Researcher: A methionine sits among the loops that form this site on the target, a DUF2778 domain-containing protein from Pseudomonadota. The binder is a nanobody, numbered sequentially along its chain.

The target sequence is: MPWTYTRTTGTLSDPDGNIVARNGYSGAGNGRNNPAMENIQNVGPIPRGSYRIGNARHSVRTGAVSMDLTPEVGTATFGRSAFMIHGDNQDHTASTGCVILGRPVREQINRSADRGLIVQ

The starting nanobody is: EVQLLESGGGEVQPGGSLRLSCAASGFTISDYLSSWYRQAPGKQREWVSTILSESQRAYAESVKGRFTISRDNAKNTLYLQMSSLRAEDTAVYYCATIPLKEVRGPTGAFSQYWGQGTLVTVKP

Co-folded model of the target and the binder:
Amino acid sequence: MPWTYTRTTGTLSDPDGNIVARNGYSGAGNGRNNPAMENIQNVGPIPRGSYRIGNARHSVRTGAVSMDLTPEVGTATFGRSAFMIHGDNQDHTASTGCVILGRPVREQINRSADRGLIVQ
Amino acid sequence: EVQLLESGGGEVQPGGSLRLSCAASGFTISDYLSSWYRQAPGKQREWVSTILSESQRAYAESVKGRFTISRDNAKNTLYLQMSSLRAEDTAVYYCATIPLKEVRGPTGAFSQYWGQGTLVTVKP
């Protein structure tokens, strides 16, 4: 069963439908959580569609419990790539298209056998 | 220095069309993320449209299908073609740009350049 990220509200639901985060974001500036800008490189939020959640790793750029998001066949990405779930920075400016979630939520995702993400 | 100058506003009947222009000087517009915003009297400024490239254009839902953003790099000019205009489109329209390498940061944290605005009035 997939996880679900809703861009306009910044909410993440677990595979059972429970909301586990309400403070997520994706995108930069006026593109943050703005689905109308999903096709704009480095500005818009992660495009709608289905993704596979990779194993957690430490990234020098994005820090602990960073997980790659691989678009499934049929997800329109508009030429954008390198999507991830990762943590925030002090200024809340950590995303140009990645999904930013708190560490407890990322650890919950990493412990789960469910590795699908639906972005809406 | 960096300057943006909007033009093309005016009065129009409902259902009519206008083309707004934003002439850029002091920089190369293709190196920038370029947007149109509008502000109606007594309302907050709202985003209308953004262009990154000819294949990457985005529109607010309220204008999708009626407005087209474009630019002419040879003339260093951003355009907004507006059609099927409605009374709720009455506003001062602004163009705004930000260098592509500086798109990050909280709203207002990066150096976004703004024009002076051009008034569009759609008659009741």
């Amino acid at each position: 069963m997939p996880w679900t990220y809703t861009r306009t509200t910044g909410t993440l639901s677990d595979p059972d439908g429970n909301i586990v985060a309400r403070n997520g974001y994706s995108g930069a500036g006026n593109g943050r959580n703005n689905p109308a800008m999903e096709n704009i490189q480095n500005v818009g939020p992660i495009p709608r569609g289905s993704y596979r959640i990779g194993n957690a790793r430490h990234s020098v750029r994005t820090g602990a419990v960073s997980m790659d998001l691989t678009p499934e066949v049929g997800t329109a990405t508009f030429g954008r790539s390198a999507f991830m779930i990762h943590g925030d920075n002090q200024d809340h400016t950590a995303s140009t298209g990645c999904v930013i979630l708190g560490r407890p939520v990322r650890e919950q995702i990493n412990r789960s056998a469910d590795r699908g993400l639906i972005v809406q | 220095e960096v300057q943006l100058l909007e033009s093309g506003g005016g009065e129009v009947q409902p259902g009519g069309s206008l083309r707004l222009s934003c002439a850029a000087s002091g920089f190369t517009i293709s190196d920038y993320l370029s947007s149109w915003y509008r502000q109606a009297p007594g309302k907050q400024r709202e985003w209308v449209s953004t262009i990154l490239s000819e294949s990457q254009r985005a529109y607010a839902e309220s204008v999708k299908g009626r407005f087209t953003i474009s630019r002419d790099n040879a003339k260093n000019t951003l355009y907004l073609q507006m059609s099927s205009l409605r009374a709720e489109d009455t506003a001062v329209y602004y163009c705004a740009t930000i260098p592509l390498k500086e798109v990050r940061g909280p709203t207002g944290a990066f150096s976004q350049y703004w024009g002076q605005g051009t008034l569009v009035t759609v008659k009741p």

Modeller: All structures and binding changes here are computed, with none measured in the lab. Each trial is compared with the parent sequence, meaning the best design so far.

Researcher: Binder Leu33 rests on target Val43 and binder Arg104 on target Thr96, while binder Tyr59 and Thr107 graze target Ala36 and Asn30, respectively. Is this binder improved by L33F/Y59L/R104Q/T107Y?

Modeller: It appears not; predicted binding worsens. The variant has no reliable placement on the target, and none of the four swaps can be singled out.

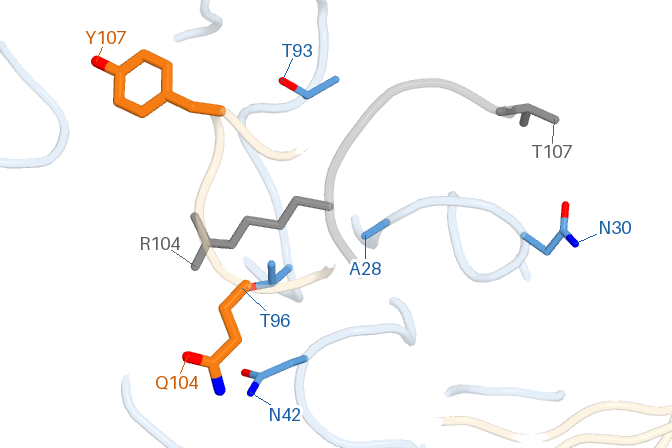
T107Y and R104Q are overlaid on the parent pose near target Asn30 and Thr96, with old side chains gray, new ones orange and target residues blue. Throughout, dashed lines are the polar contacts of just the one model drawn; the description keeps to bonds found in a majority of the models.

Researcher: In the binder's CDR2, Leu52 lies against target Ile40 and Gln41, and Ala58 against target Met37 and Ile40. Does L52Q/A58F do anything to binding at all?

Modeller: Yes, it is predicted to weaken it. The bound arrangement is uncertain, but glutamine may spoil a nonpolar contact, or phenylalanine may crowd one.

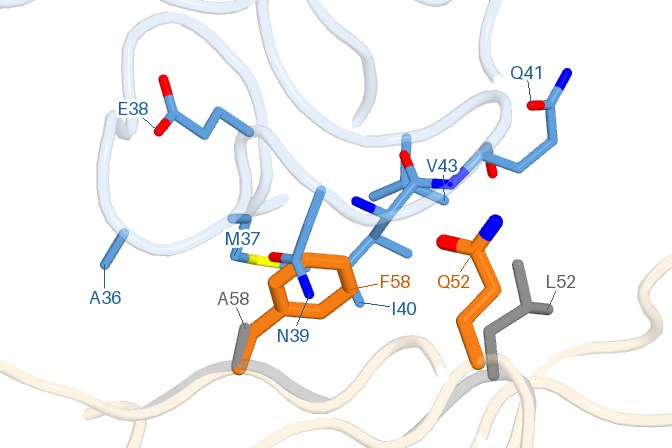
L52Q and A58F are overlaid on the parent pose near target Met37, Ile40 and Gln41.

Researcher: Binder Gln56 hydrogen-bonds to the backbone of target Asn39 and, like binder Leu52, touches target Ile40. Describe the change in predicted affinity resulting from L52I/Q56Y.

Modeller: Predicted affinity falls, and no dependable complex emerges. Isoleucine branches closer to the backbone and tyrosine replaces a flexible amide with a ring, so either could disturb the fit.

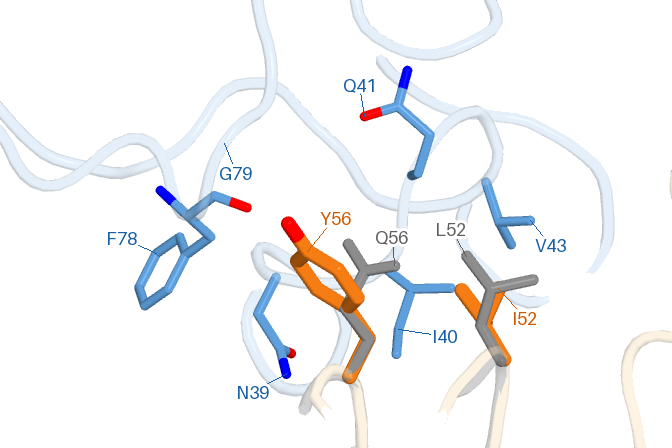
L52I and Q56Y are overlaid on the parent pose beside target Asn39, Ile40 and Gln41.

Researcher: Binder Thr50 sits against target Met37. How does T50L look for binding?

Modeller: Poor; modelled binding deteriorates, and the docking is uncertain. Leucine usually suits a methionine neighbour, so its size or shape may be the problem.

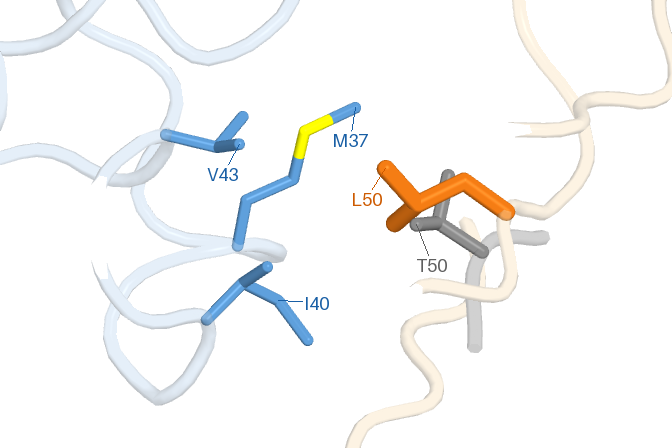
T50L is shown with target Met37, Ile40 and Val43.

Researcher: Binder Arg57 hydrogen-bonds through its backbone to target Asn39, while binder Ser111, in CDR3, has no steady target contact. Is this binder improved by R57I/S111R?

Modeller: It appears so, by a large predicted margin, and both swaps enter the parent sequence. Ile57 keeps the backbone bond and Arg111 has no steady partner, but the pose shifts. Binder Trp47 gains contact with target Asn34, binder Gly108 forms a backbone-to-backbone hydrogen bond with target Thr93, and binder Ala109 settles against that threonine. Binder Val103 leaves target Val43, and binder Arg104 stops packing against target Thr96. The new seating may explain the gain, though neither swap can be credited alone.

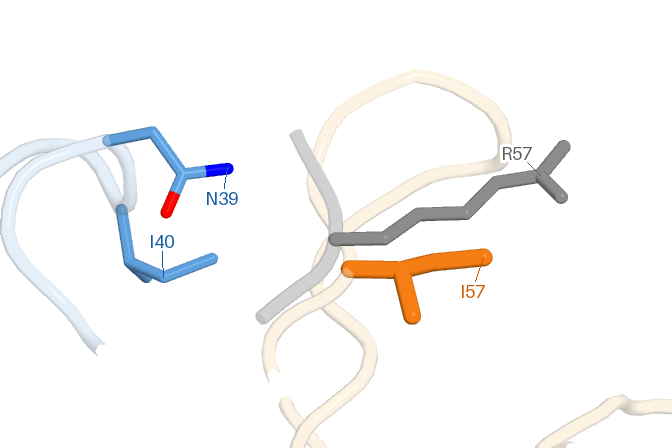
R57I is shown with target Asn39 and Ile40.

Researcher: Binder Ala58 still nestles against target Met37 and Ile40. Does A58Y do anything to binding at all?

Modeller: Yes, it greatly weakens predicted binding, leaving no trustworthy pose. A space suited to a methyl group probably cannot take a ring, which also fits the trial containing A58F.

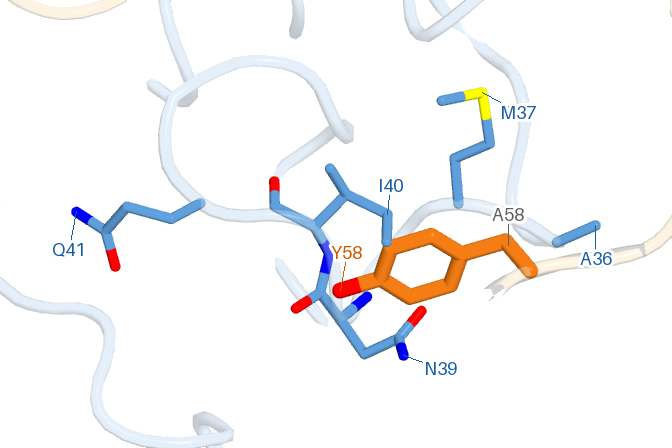
A58Y is overlaid on the parent pose near target Met37 and Ile40.

Researcher: Binder Leu33 now only brushes target Ile40 and Val43, and binder Gly108 has its backbone bond to target Thr93. Describe the change in predicted affinity resulting from L33Y/G108S.

Modeller: Predicted affinity falls sharply, with no settled placement. Tyrosine might be too bulky, or serine might restrict a backbone shape that glycine allows.

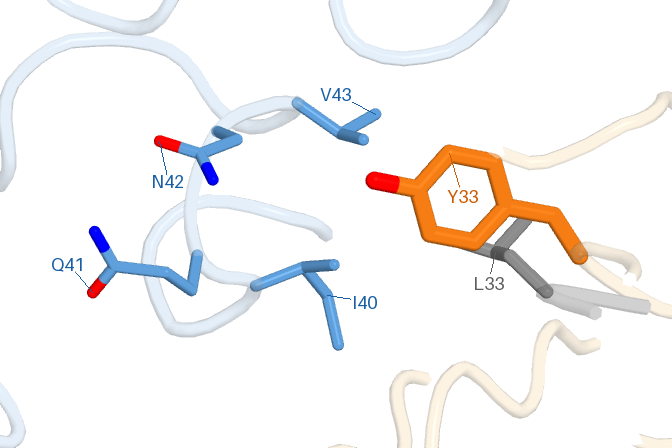
L33Y is shown with target Ile40 and Val43.

Researcher: Binder Gln56 and Ile57 hydrogen-bond to target Asn39. Binder Pro106 skims target Arg61 and Thr96, and binder Phe110 leans on target Ala28 and Val43. How does Q56I/I57Y/P106S/F110W look for binding?

Modeller: Very poor; computed binding deteriorates badly, and the new contacts are unresolved. Isoleucine cannot make glutamine's side-chain hydrogen bond, but that is only one possible cause.

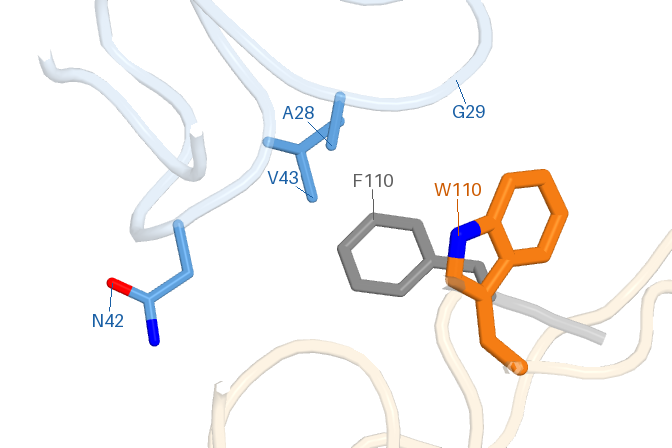
F110W is overlaid on the parent pose near target Ala28, Gly29 and Val43.

Researcher: The backbone of binder Val103, in CDR3, hydrogen-bonds to target Asn42. Is this binder improved by V103Y?

Modeller: It appears not; predicted binding worsens greatly. Tyr103 lies against target Thr96 in place of that bond, and binder Phe110 loses target Val43. Accommodating the ring probably displaces the loop.

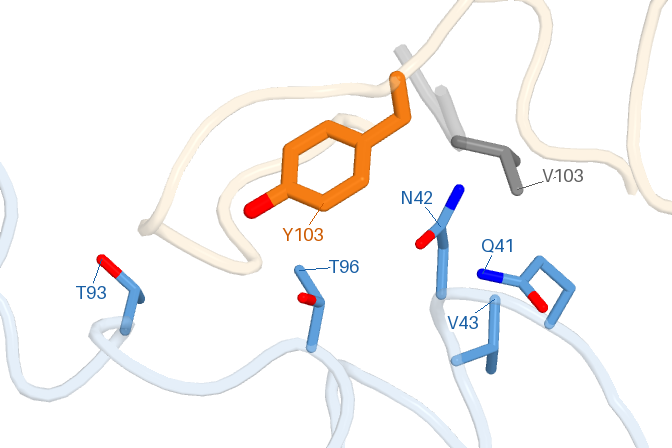
V103Y is shown with target Asn42, Val43 and Thr96.

Researcher: Binder Thr107 makes only glancing contact with target Thr93 and Thr96. Does T107S do anything to binding at all?

Modeller: Yes, it strengthens predicted binding and joins the parent sequence. Ser107 touches the same residues just as lightly, so the contacts do not explain the gain. Dropping threonine's methyl group may let the loop settle more easily.

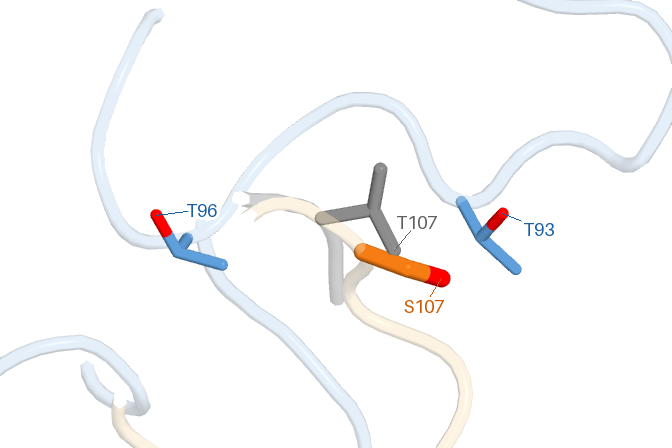
T107S is shown with target Thr93 and Thr96.

Researcher: Binder Gln56 bonds to target Asn39 through its side chain, and binder Ile57 through its backbone. Describe the change in predicted affinity resulting from Q56D/I57Y.

Modeller: Predicted affinity falls steeply, without a credible bound arrangement. Charged aspartate cannot donate a hydrogen bond to a backbone carbonyl as an amide can, though the tyrosine could also be responsible.

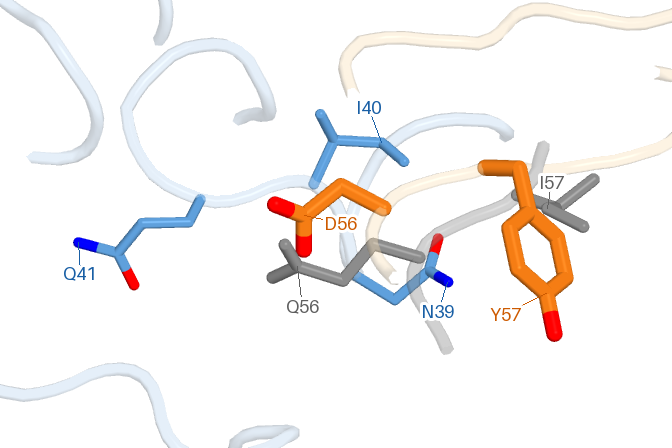
Q56D and I57Y are shown with target Asn39, Ile40 and Gln41.

Researcher: Binder Gly108 pairs backbone to backbone with target Thr93. How does G108A look for binding?

Modeller: Poor; modelled binding deteriorates. Ala108 rests against target Thr93, but the hydrogen bond is gone. Glycine's flexibility probably helps the loop sit here, consistent with the trial containing G108S.

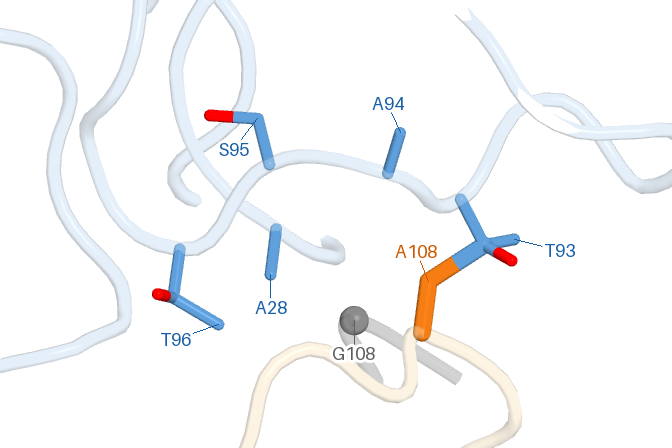
G108A is shown with target Ala28, Thr93 and Thr96.

Researcher: Binder Leu52 and Ala58 both touch target Ile40, binder Gln56 bonds to target Asn39, and binder Ser107 grazes target Thr93 and Thr96. Is this binder improved by L52I/Q56N/A58S/S107T?

Modeller: It appears not; predicted binding is far worse, and the pose is unreliable. This undoes the helpful serine swap while altering three CDR2 residues, so the cost cannot be apportioned.

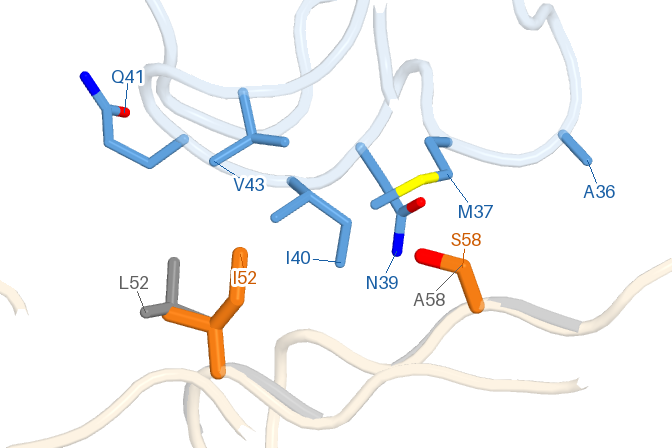
L52I and A58S are overlaid on the parent pose near target Met37, Ile40 and Gln41.

Researcher: Binder Thr50 meets target Met37, and binder Pro106 brushes target Thr96. Target Asn39 has a faint contact with binder Ser55 and a hydrogen bond with binder Gln56. Does T50S/S55D/Q56H/P106L do anything to binding at all?

Modeller: Yes, it is expected to weaken it severely. No clear complex emerges to show why, although serine at binder position 50 would offer the methionine less nonpolar surface.

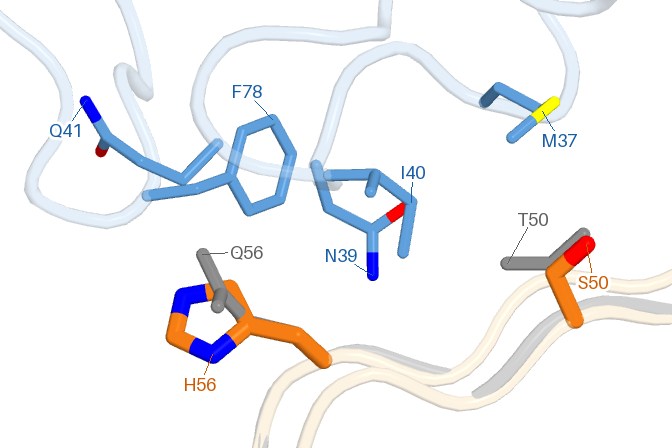
T50S and Q56H are overlaid on the parent pose near target Met37, Asn39 and Ile40.

Researcher: Binder Gln56 reaches the backbone of target Asn39, and binder Ala58 adjoins target Met37 and Ile40. Describe the change in predicted affinity resulting from Q56N/A58S.

Modeller: Predicted affinity falls a long way, and the placement is uncertain. Both swaps are chemically modest, and this pair alone cannot separate the shorter amide from the added hydroxyl.

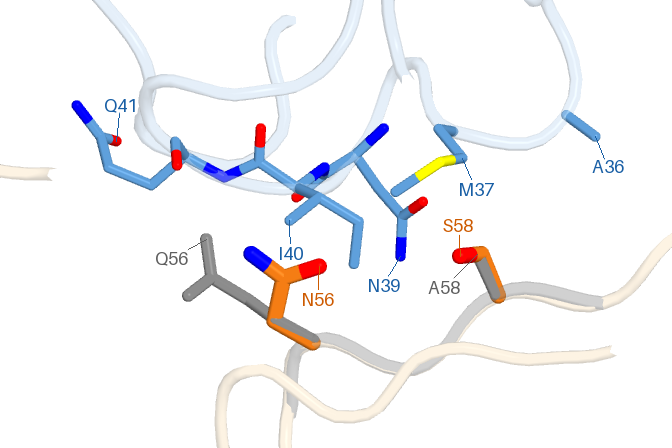
Q56N and A58S are overlaid on the parent pose near target Met37, Asn39 and Ile40.

Researcher: Binder Gln56 bonds to target Asn39. Target Asn42 has a backbone bond from binder Val103 and a light touch from binder Arg104, while binder Ala109 rests on target Thr93. How does Q56N/V103L/R104F/A109K look for binding?

Modeller: Promising: predicted binding improves, and all four swaps enter the parent sequence. Asn56 hydrogen-bonds to the backbones of target Asn39 and Gln41 and touches target Ile40. Binder Leu103 meets target Ala28, binder Phe104 covers target Asn42, Val43 and Thr96, and binder Lys109 forms a salt bridge with target Asp91.

Elsewhere, binder Leu33 closes on target Val43, binder Ser35 bonds to target Asn30, and the backbone of binder Ser107 bonds to target Thr93 in place of binder Gly108. Binder Tyr37 and Phe110 lose packing against target Asn30 and Ala28, respectively. The added nonpolar cover and polar pairing plausibly outweigh those losses, but no swap is isolated.

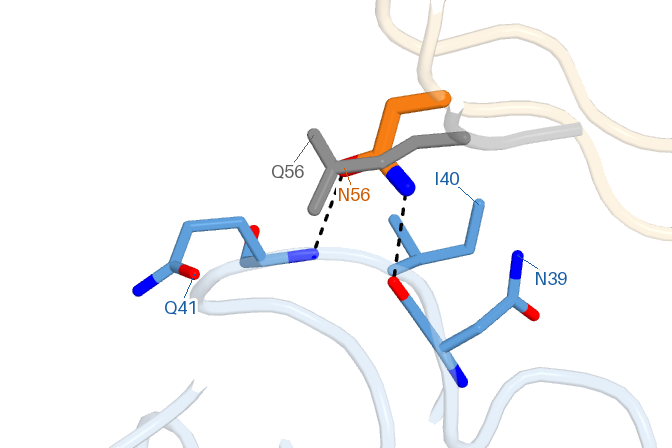
Q56N is shown with target Asn39, Ile40 and Gln41.

Researcher: Binder Ala58 remains against target Met37 and Ile40. Is this binder improved by A58S alone?

Modeller: It appears not; predicted binding worsens greatly, with no dependable pose. Burying a hydroxyl against two nonpolar side chains is probably costly. This suggests that A58S contributes to the losses in both earlier trials containing it.

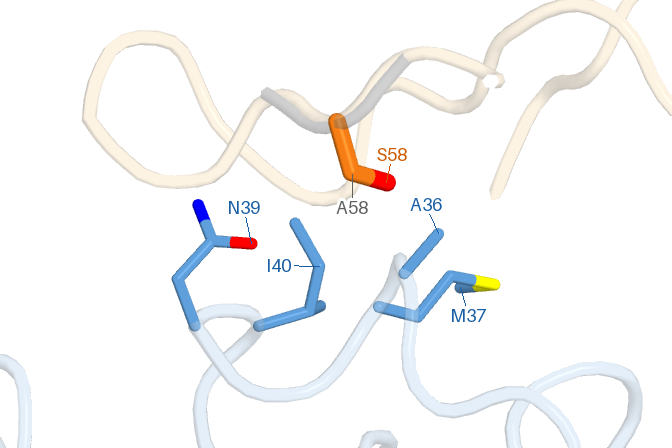
A58S is overlaid on the parent pose near target Met37 and Ile40.

Researcher: Binder Ser35 bonds to target Asn30, and binder Asn56 to target Asn39 and Gln41. Binder Leu103 and Phe110 lie against target Ala28 and Gly29, respectively. Does S35K/N56H/L103I/F110R do anything to binding at all?

Modeller: Yes, it weakens predicted binding drastically. The new contacts cannot be resolved, but two long, charged side chains may fit poorly against this loop of small, uncharged target residues.

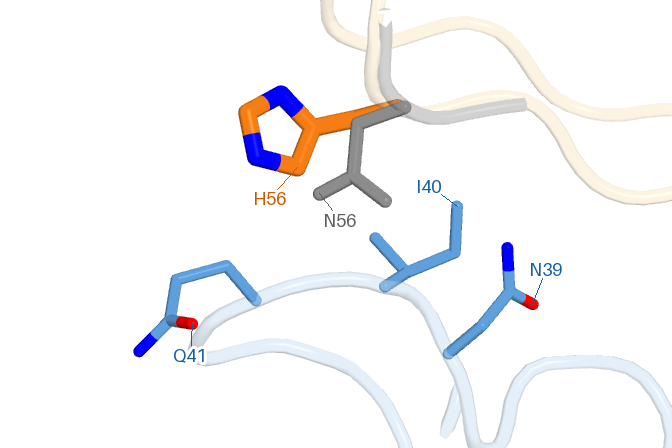
N56H is overlaid on the parent pose near target Asn39, Ile40 and Gln41.

Researcher: Which design ranks highest overall?

Modeller: The one carrying Q56N/R57I/V103L/R104F/T107S/A109K/S111R. Its interface is confidently modelled, and its predicted binding is far better than that of the starting nanobody.

Its sequence is: EVQLLESGGGEVQPGGSLRLSCAASGFTISDYLSSWYRQAPGKQREWVSTILSESNIAYAESVKGRFTISRDNAKNTLYLQMSSLRAEDTAVYYCATIPLKELFGPSGKFRQYWGQGTLVTVKP

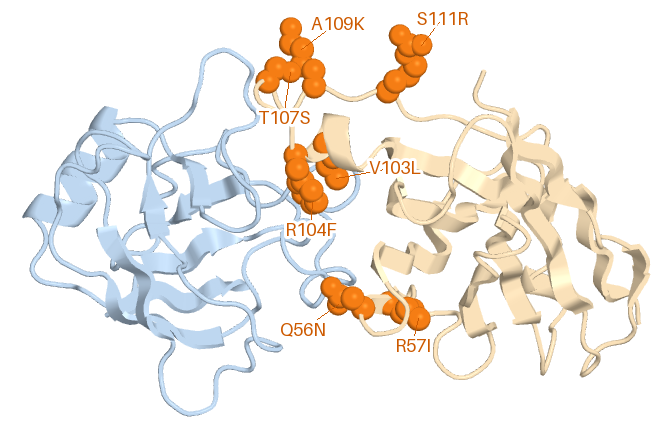
The whole final complex shows the target in pale blue and the binder in pale orange, with side chains that differ from the start as orange spheres.

Researcher: What does this target want from a binder?

Modeller: The predictions favor a close, largely nonpolar fit around target Met37 and Ile40, supplied by binder Trp47, Thr50, Leu52 and Ala58. Beside it, they favor an amide at binder position 56 to bond with the target backbone, and a backbone bond from binder position 57 to target Asn39. Binder Ile57 and Arg111 are supported only as a pair. Binder Ser35 and Tyr37 offer hydroxyls to target Asn30, and binder Leu33 covers target Val43.

In the binder's CDR3, they favor small Ser107 and flexible Gly108 near target Thr93. Binder Leu103, Phe104 and Phe110 provide nonpolar surface, and binder Lys109 a positive charge facing target Asp91, though none of these four is tested alone.

The single swaps argue against tyrosine or serine at binder position 58, leucine at 50, tyrosine at 103 and alanine at 108. Position 58 gives the clearest lesson: the predictions favor a side chain there that is both small and nonpolar.